The target is a cation transporter from Desulfovibrio, or possibly one domain of it: MEMLSFARYVRSFIPGRVRVRHPALRKPAVASEARMRLEGMRGIQSVEVNTETGSALILYNAKELTQDELIAEGVVWARWLNTKG

The starting binder is a nanobody: QVQLVESGGGLVQAGGSLRLSCAASRSNIRINAMGWYRQAPGKQRELVADITRRGLAFYADSVKGRFTIARDNAKNTAYLQMNSLKPEDTAVYYCNAFTLANGAKYLWGQGTQVTVSS

Predicted starting complex, target first:
């Protein structure tokens, strides 16, 4: 049974700021690709990845990204990260 | 109730191309993400490609540069263009969709066979 894969990786969430943790982000190559791709996306303001903990802090424009869009993109990101682990 | 209808599979020679389509049976429901998984005999089902409603797309490393995923939001339809096919791409390809309508739900197609001969 597939659950909301994104939700299990969320450490904190408020409008405009989400912190996630995923083991694959401890890999420098994965973290670098994730940071580059996220920073290029419409609505993302900044991305900080800590490879020691595998956590990412993402600041985003809540007027440009709706909650549904963020959830849907989080699901897709989590699926991709799971292929890297 | 929404169903996913897959089409476009078949037999093709190595180096050839195929285009898969996956349409939701109802166009009036919001489908937040669509994608494909594939499964070869004796192997686990693996992600091939995903795309969100905003157009964010991801690819498995094994298909990056050869496959392209796209979607038509008005038709709730996703397309997987598969170029430079290899025998290793032989599998049943399953469409997947994710919707937040009436709670978070995942939908799966019946699968379509893709066979790449050498």
């Amino acid at each position: 049974m597939e659950m909301l894969s994104f939700a299990r990786y969320v450490r904190s969430f408020i409008p405009g700021r989400v912190r996630v943790r995923h083991p694959a982000l401890r890999k420098p190559a994965v973290a670098s690709e994730a940071r580059m791709r996220l920073e290029g996306m419409r609505g993302i303001q900044s991305v900080e990845v800590n490879t020691e903990t595998g956590s990412a802090l993402i600041l985003y424009n809540a007027k440009e990204l709706t909650q549904d869009e963020l959830i849907a993109e989080g699901v897709v990101w989590a699926r991709w990260l799971n292929t890297k682990g | 109730q929404v169903q996913l209808v897959e089409s476009g599979g078949g037999l093709v020679q190595a180096g050839g191309s195929l285009r898969l389509s996956c349409a939701a049976s109802r166009s009036n429901i919001r489908i937040n993400a669509m994608g494909w998984y594939r499964q070869a005999p004796g192997k686990q089902r693996e992600l091939v490609a995903d795309i969100t409603r905003r157009g964010l797309a991801f690819y498995a490393d094994s298909v990056k540069g050869r496959f392209t995923i796209a979607r038509d939001n008005a038709k709730n339809t996703a397309y997987l263009q598969m170029n430079s096919l290899k025998p290793e791409d032989t599998a049943v390809y399953y469409c997947n969709a994710f919707t937040l309508a009436n709670g978070a739900k995942y939908l799966w197609g019946q699968g379509t066979q893709v066979t790449v001969s050498s």

Residues are numbered sequentially along each chain, not by an antibody scheme. The largely helical site runs from acidic Asp68, Glu69 and Glu73, through nonpolar Val75, Val76, Trp77 and Trp80, to basic Arg37 and Arg79, and includes the target's N-terminal loop. The binder meets it with CDR2, CDR3 and part of its framework. All structures and effects on binding reported here come from computation, not experiment. Each mutant is built from and compared with the reference, the best design so far, which changes only where stated.

With tryptophan in place of Thr52 and isoleucine in place of Leu56, both in CDR2, the complex is predicted to be far less tight. In the reference, both residues lie against target Glu73, with Thr52 also touching Val76 and Leu56 reaching Met41 and Trp77. The mutant has no reliable pose. Tryptophan may crowd the helix, but the mutations cannot be judged separately.

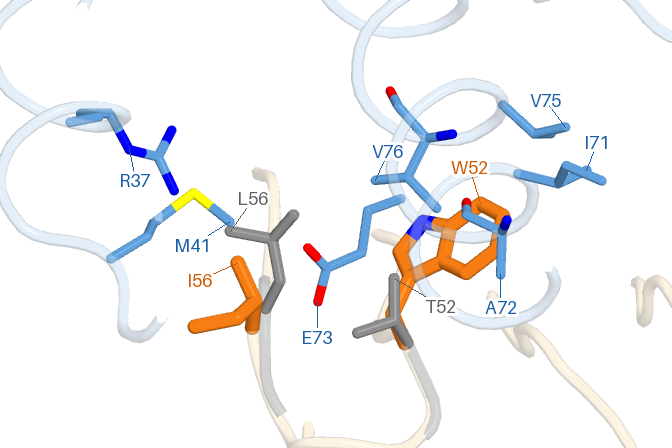
Trp52 and Ile56 overlaid on the reference pose near target Met41, Glu73 and Val76, with old side chains gray, new ones orange and target residues blue. Here and below, any dashes link polar atoms that lie close in one sampled model; the description keeps to bonds found in a majority of the models.

Histidine in place of Arg54, in CDR2, produces much looser predicted binding. Arginine forms a salt bridge with target Glu73, hydrogen-bonds to the Arg42 backbone and lies along Leu65 and Glu69. Histidine makes only a hydrogen bond to Glu73, probably because it is too short and too weakly charged for this acidic patch.

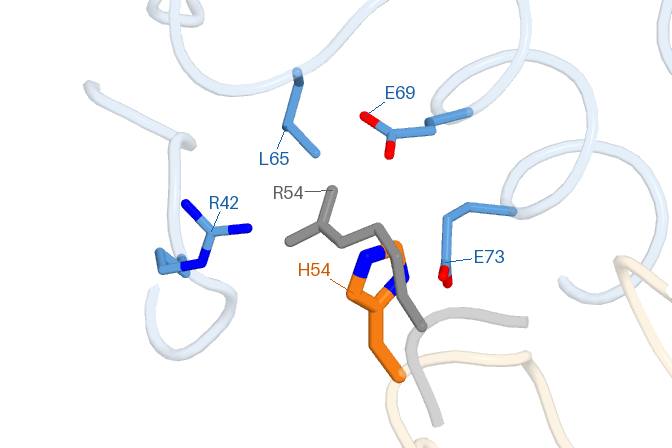
Histidine in place of Arg54, with target Arg42, Leu65, Glu69 and Glu73.

Given glutamine in place of Phe58, in CDR2, the target is expected to find the binder a far looser partner. The ring rests against target Arg37, Val76, Trp77 and Trp80, whereas the mutant cannot be placed with confidence. A polar amide presumably suits this largely hydrophobic surface poorly.

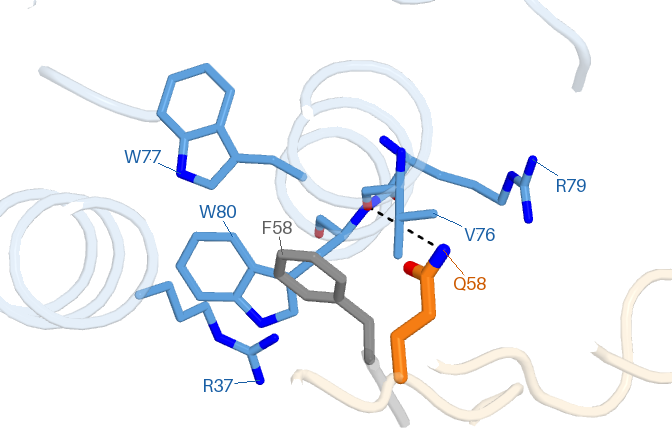
Glutamine in place of Phe58, with target Arg37, Val76, Trp77 and Trp80.

The complex with phenylalanine in place of Ala33 (CDR1) and leucine in place of Phe98 (CDR3) is modelled as much weaker. Ala33 only grazes target Val76, while Phe98 covers Leu4, Ile71 and Val75. No dependable pose emerges, so crowding at 33 and lost packing at 98 are both plausible causes.

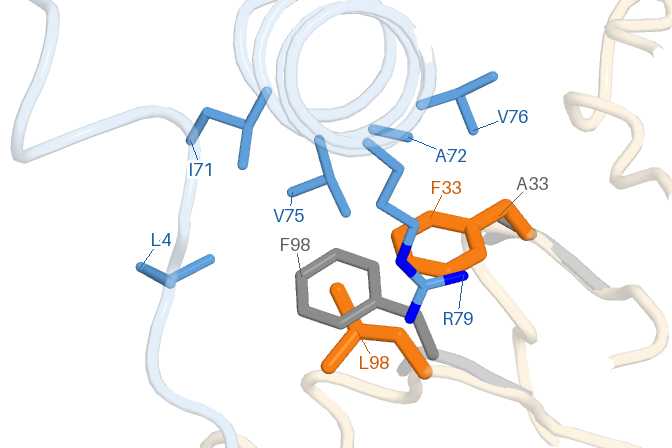
Phe33 and Leu98 overlaid on the reference pose, with target Leu4, Ile71, Val75 and Val76.

Alanine in place of Phe58, with tryptophan in place of Tyr106 in CDR3, gives far looser computed binding. Tyr106 normally lies against target Glu2 and Arg79, but the mutant's position is uncertain. Alanine would leave target Trp77 and Trp80 largely uncovered, though the bigger ring at 106 may also contribute.

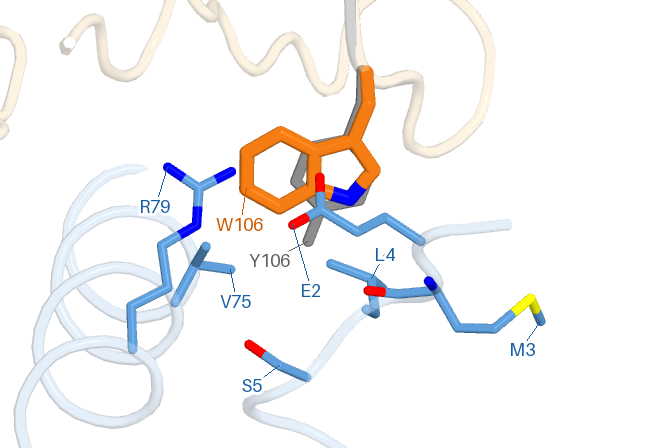
Tryptophan in place of Tyr106, overlaid on the reference pose near target Glu2 and Arg79.

If threonine is put in place of Asp50 (CDR2) and phenylalanine in place of Tyr106, the target is predicted to gain a much looser partner. Asp50 touches target Val76 and forms a salt bridge with Arg79, which neutral threonine cannot reproduce. Phenylalanine removes only a hydroxyl, but without a trustworthy pose neither effect can be seen directly.

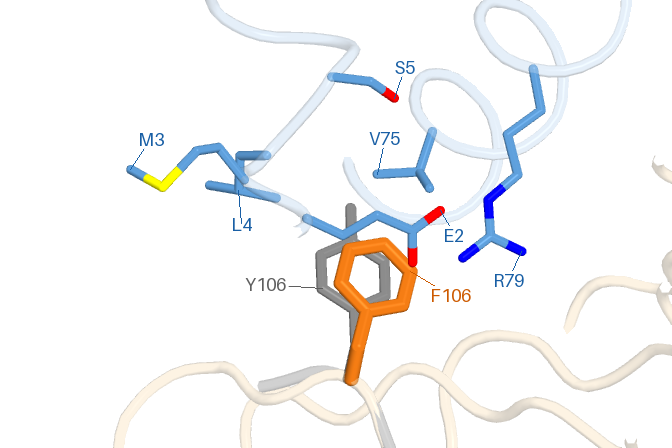
Phenylalanine in place of Tyr106, overlaid on the reference pose near target Glu2, Val75 and Arg79.

With threonine in place of Tyr59 (CDR2) and phenylalanine in place of Tyr106, the complex is predicted to be tighter. Tyr59 only brushes target Trp80, and threonine makes no steady contact. Phe106 retains target Glu2 and Arg79 and adds Met3 and Val75, while binder Tyr37, Leu56 and Phe98 also gain packing. Neither mutation can be credited alone, but the tolerance of Phe106 suggests that losing Asp50 harmed the previous mutant. This design becomes the reference.

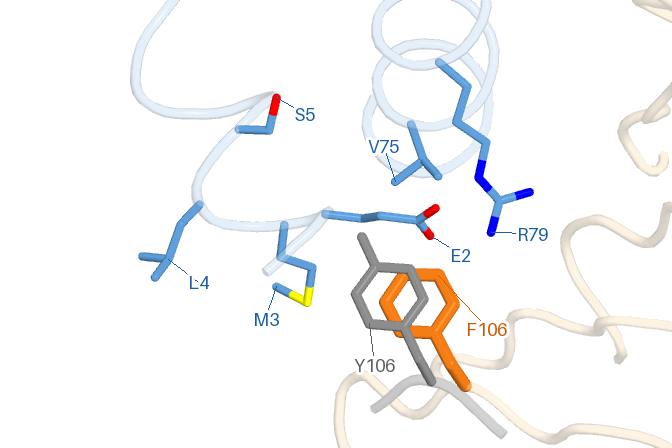
Phenylalanine in place of Tyr106, with target Glu2, Met3, Val75 and Arg79.

Alanine in place of Leu56 and arginine in place of Phe58 produce much looser modelled binding. The original pair covers target Val76 and Trp77, and the mutant has no well-defined pose. Alanine gives up contact area, while arginine would bring positive charge to a hydrophobic patch bordered by target Arg37.

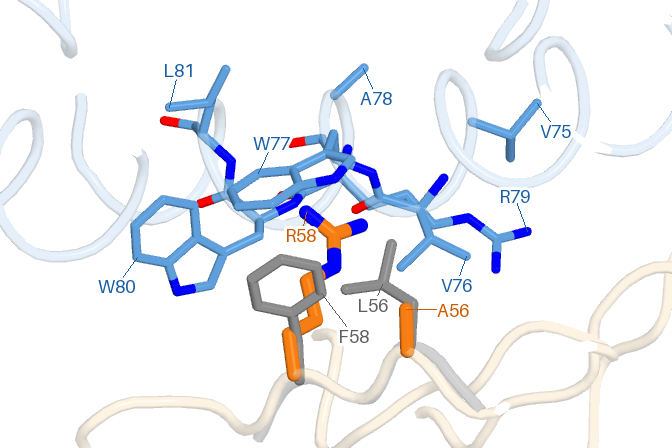
Ala56 and Arg58 overlaid on the reference pose, with target Val76, Trp77 and Trp80.

With proline in place of Arg54, the target is expected to find the binder a far looser partner. The binder adopts a different pose, in which proline touches only target Asp68. It offers neither charge nor a hydrogen-bond donor, and may also distort CDR2.

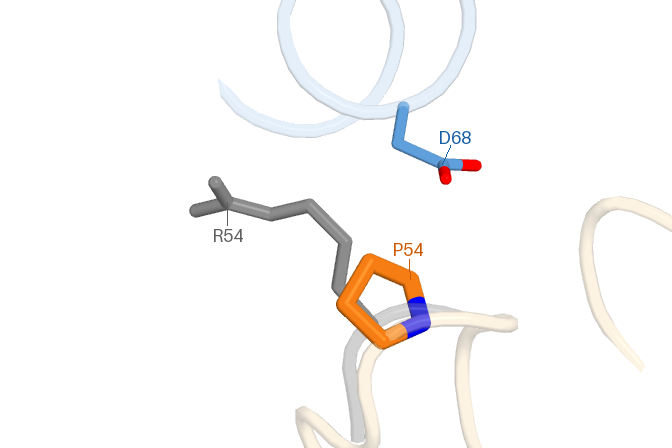
Proline in place of Arg54 near target Asp68, with the earlier binder overlaid on the new pose.

The complex with asparagine in place of Leu56 and tyrosine in place of Phe106 is computed to be tighter. Position 56 exchanges packing against target Met41, Glu73, Val76 and Trp77 for hydrogen bonds to Arg37 and Glu73. Tyr106 keeps target Glu2, Val75 and Arg79 but loses Met3. Binder Thr52 gains a hydrogen bond to Glu73, and Arg54 gains one to the Glu64 backbone and a salt bridge with Glu69. This richer polar network may explain the gain, although neither mutation is isolated. Both pass into the new reference.

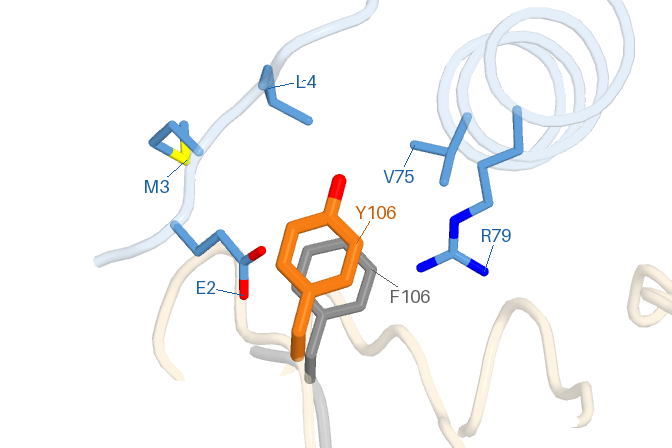
Tyrosine in place of Phe106, with target Glu2, Met3, Val75 and Arg79.

Lysine in place of Asp50, together with leucine in place of Thr59, produces far looser predicted binding and no credible pose. Thr59 scarcely touches target Trp80, so the likelier cause is the charge reversal at 50, which would turn attraction to target Arg79 into repulsion.

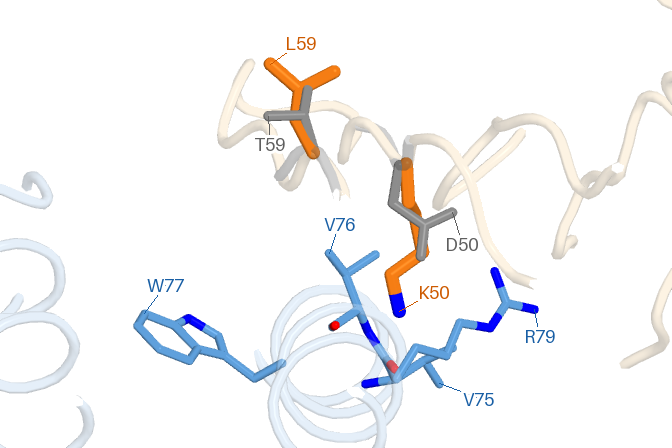
Lys50 and Leu59 overlaid on the reference pose, with target Val76 and Arg79.

If the binder carries glutamate in place of Arg54 and leucine in place of Phe58, the target is predicted to find it a much looser partner. The mutant's placement is unresolved. Glutamate would face target Glu69 and Glu73, arginine's salt-bridge partners, with like charge. The effect of leucine beside the target's tryptophans cannot be separated here.

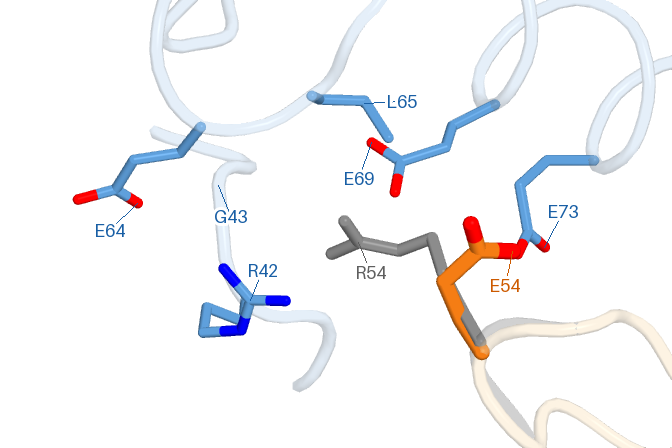
Glutamate in place of Arg54, overlaid on the reference pose near target Arg42, Glu69 and Glu73.

With leucine in place of Asn56 and lysine in place of Tyr106, the modelled complex is far less tight. Leucine trades hydrogen bonds for packing against target Glu73 and Trp77. Lysine forms a salt bridge with target Glu2 but loses Val75 and sits close to the like-charged Arg79, which loses its hydrogen bond to binder Tyr37. Since earlier references accommodate Leu56, lysine is the stronger suspect.

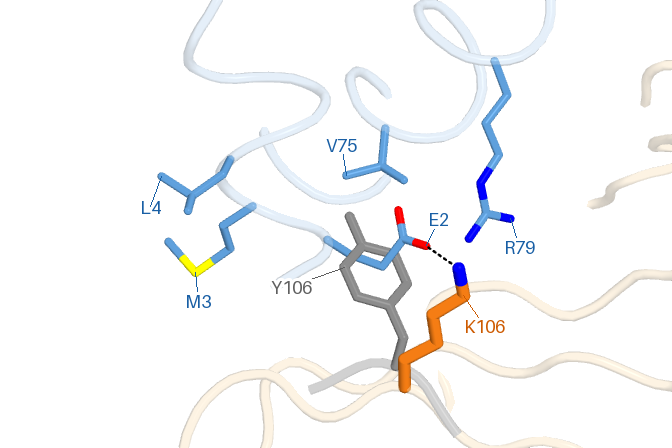
Lysine in place of Tyr106, with target Glu2, Val75 and Arg79.

Proline in place of Phe58 and aspartate in place of Tyr106 give looser computed binding. Proline keeps target Val76 and Trp80 but not Arg37 or Trp77, and aspartate exchanges the ring's packing for a salt bridge with Arg79. Hydrogen bonds from binder Asn56 and Ala57 to target Arg37, and from Tyr37 to Arg79, disappear. The new ion pair apparently fails to offset these losses.

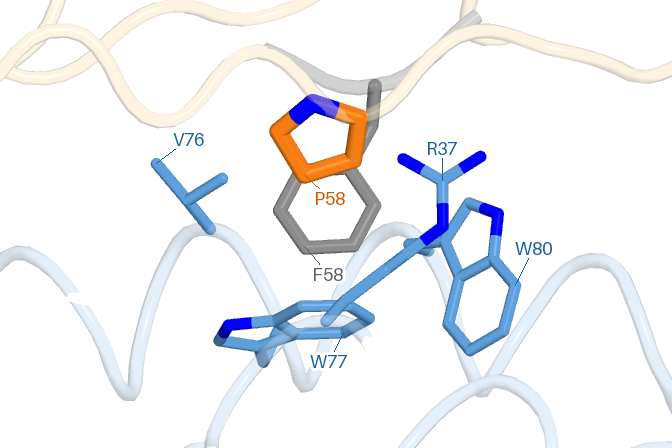
Proline in place of Phe58, with target Arg37, Val76, Trp77 and Trp80.

Given serine in place of Thr52 and glutamate in place of Ala101 (CDR3), the target is expected to find the binder a far looser partner. Serine preserves the hydrogen bond to target Glu73 but, lacking a methyl group, loses the packing against Glu73 and Val76. Neither residue at 101 makes steady contact, and the local changes only partly explain so large a drop.

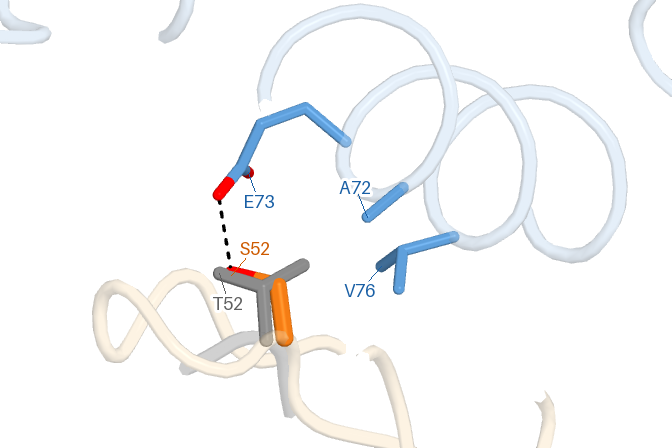
Serine in place of Thr52, with target Ala72, Glu73 and Val76.

The complex with leucine in place of Phe58, now the sole mutation, is predicted to be tighter. Leucine touches the same target residues: Arg37, Val76, Trp77 and Trp80. The backbone of binder Thr59 gains a hydrogen bond to Trp80 and Tyr37 gains packing against Arg79, although Asn56 loses its bond to Arg37. A smaller hydrophobic side chain may let the strand settle more favorably. The result also implicates Glu54 in the earlier double mutant, and this design becomes the reference.

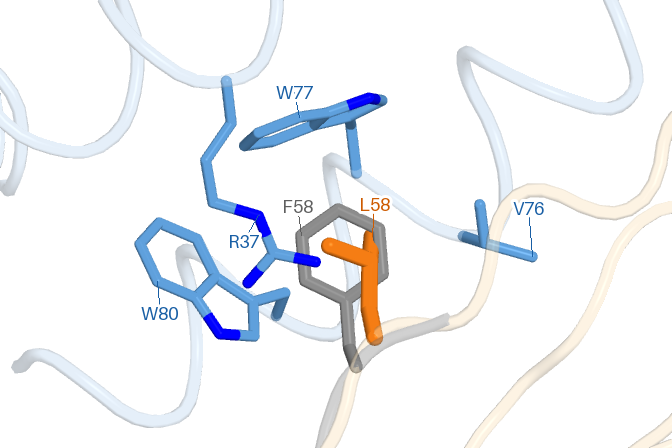
Leucine in place of Phe58, with target Arg37, Val76, Trp77 and Trp80.

Isoleucine in place of Thr52 and glutamate in place of Ala57, in CDR2, produce much looser predicted binding, with no reliable pose. Isoleucine cannot supply threonine's hydrogen bond to target Glu73. Ala57 binds target Arg37 through its backbone, so the effect of a new side chain there is unclear.

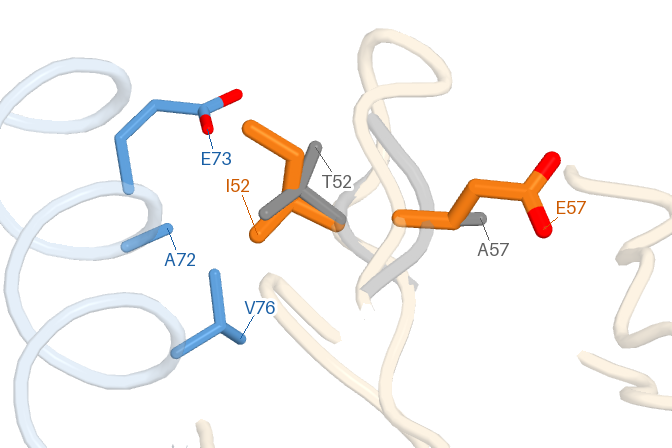
Ile52 and Glu57 overlaid on the reference pose, with target Ala72, Glu73 and Val76.

With leucine in place of Tyr106, the target is predicted to find the binder a far looser partner. In this reference, tyrosine only skims the target's N-terminal loop, Val75 and Arg79, while leucine rests on Met3. Those contacts hardly explain the drop. Binder Tyr37, Ala57 and Leu58 also lose interactions, suggesting that the ring helps seat the whole binder.

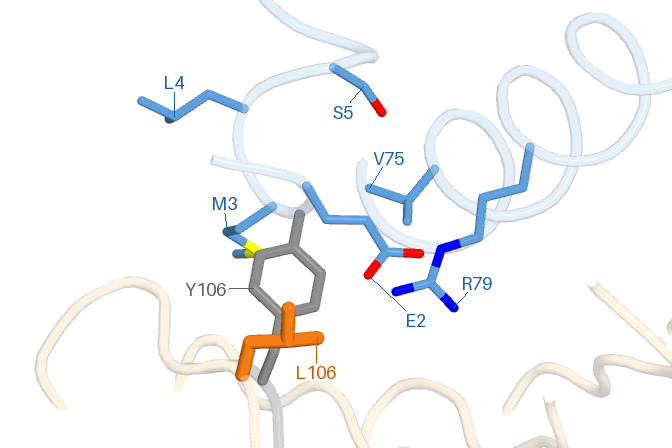
Leucine in place of Tyr106, with target Glu2, Met3, Val75 and Arg79.

The complex with tryptophan in place of Arg54 and asparagine in place of Ala57 is modelled as much weaker. Tryptophan hydrogen-bonds to target Glu69 and lies against Ala72 and Glu73, but gives up arginine's contacts with Leu65 and the Arg42 backbone. Asn57 preserves the backbone bond to target Arg37, while Thr59 loses its bond to Trp80. Losing arginine is the likelier cause, given the other mutants at 54.

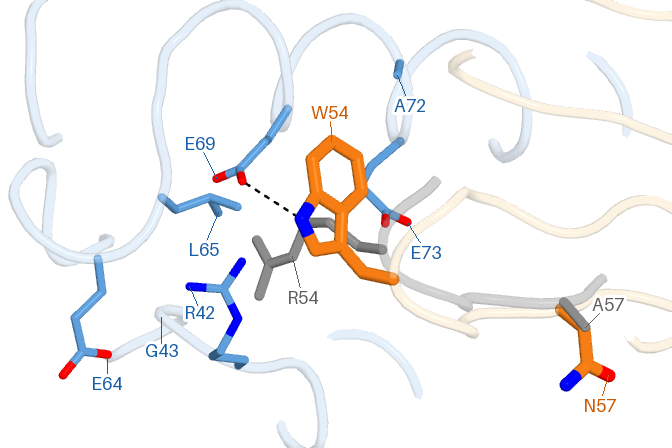
Trp54 and Asn57, with target Arg42, Leu65, Glu69 and Glu73.

The best design carries Asn56, Leu58 and Thr59, and is predicted to bind far more tightly than the start, with a confidently modelled interface: QVQLVESGGGLVQAGGSLRLSCAASRSNIRINAMGWYRQAPGKQRELVADITRRGNALTADSVKGRFTIARDNAKNTAYLQMNSLKPEDTAVYYCNAFTLANGAKYLWGQGTQVTVSS

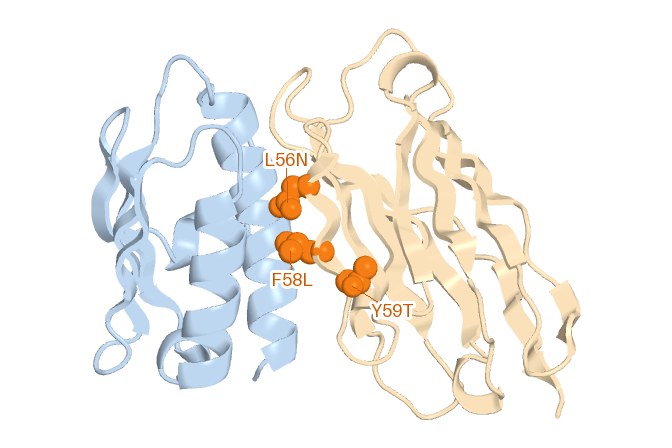
The final complex, with the target pale blue, the binder pale orange and the side chains that differ from the start as orange spheres.

Against this target, the predictions favor a hydrophobic center with closely matched polar edges. Binder position 58 needs a sizeable nonpolar side chain against target Val76, Trp77 and Trp80, with leucine preferred to phenylalanine. Phe98 and Leu100 in CDR3 cover the neighboring surface around target Ile71. At the acidic edge, the models favor arginine at 54, whose reach extends to the target's Arg42 backbone, and Thr52 and Asn56 as hydrogen-bond partners for Glu73. Target Arg79 is best met by Asp50, supported by Tyr37 and Asn96, with tyrosine or phenylalanine nearby at 106. Threonine at 59 accompanies one improvement but is never tested alone, and the framework salt bridges from Asp61 and Lys64 to target Lys84 and Glu33 are untested.

The predictions disfavor replacing Arg54, putting polar or very small residues at 58, and removing the ring at 106. Less directly, because the evidence comes from double mutants, they also argue against altering Thr52, removing the negative charge at 50, or placing lysine near target Arg79.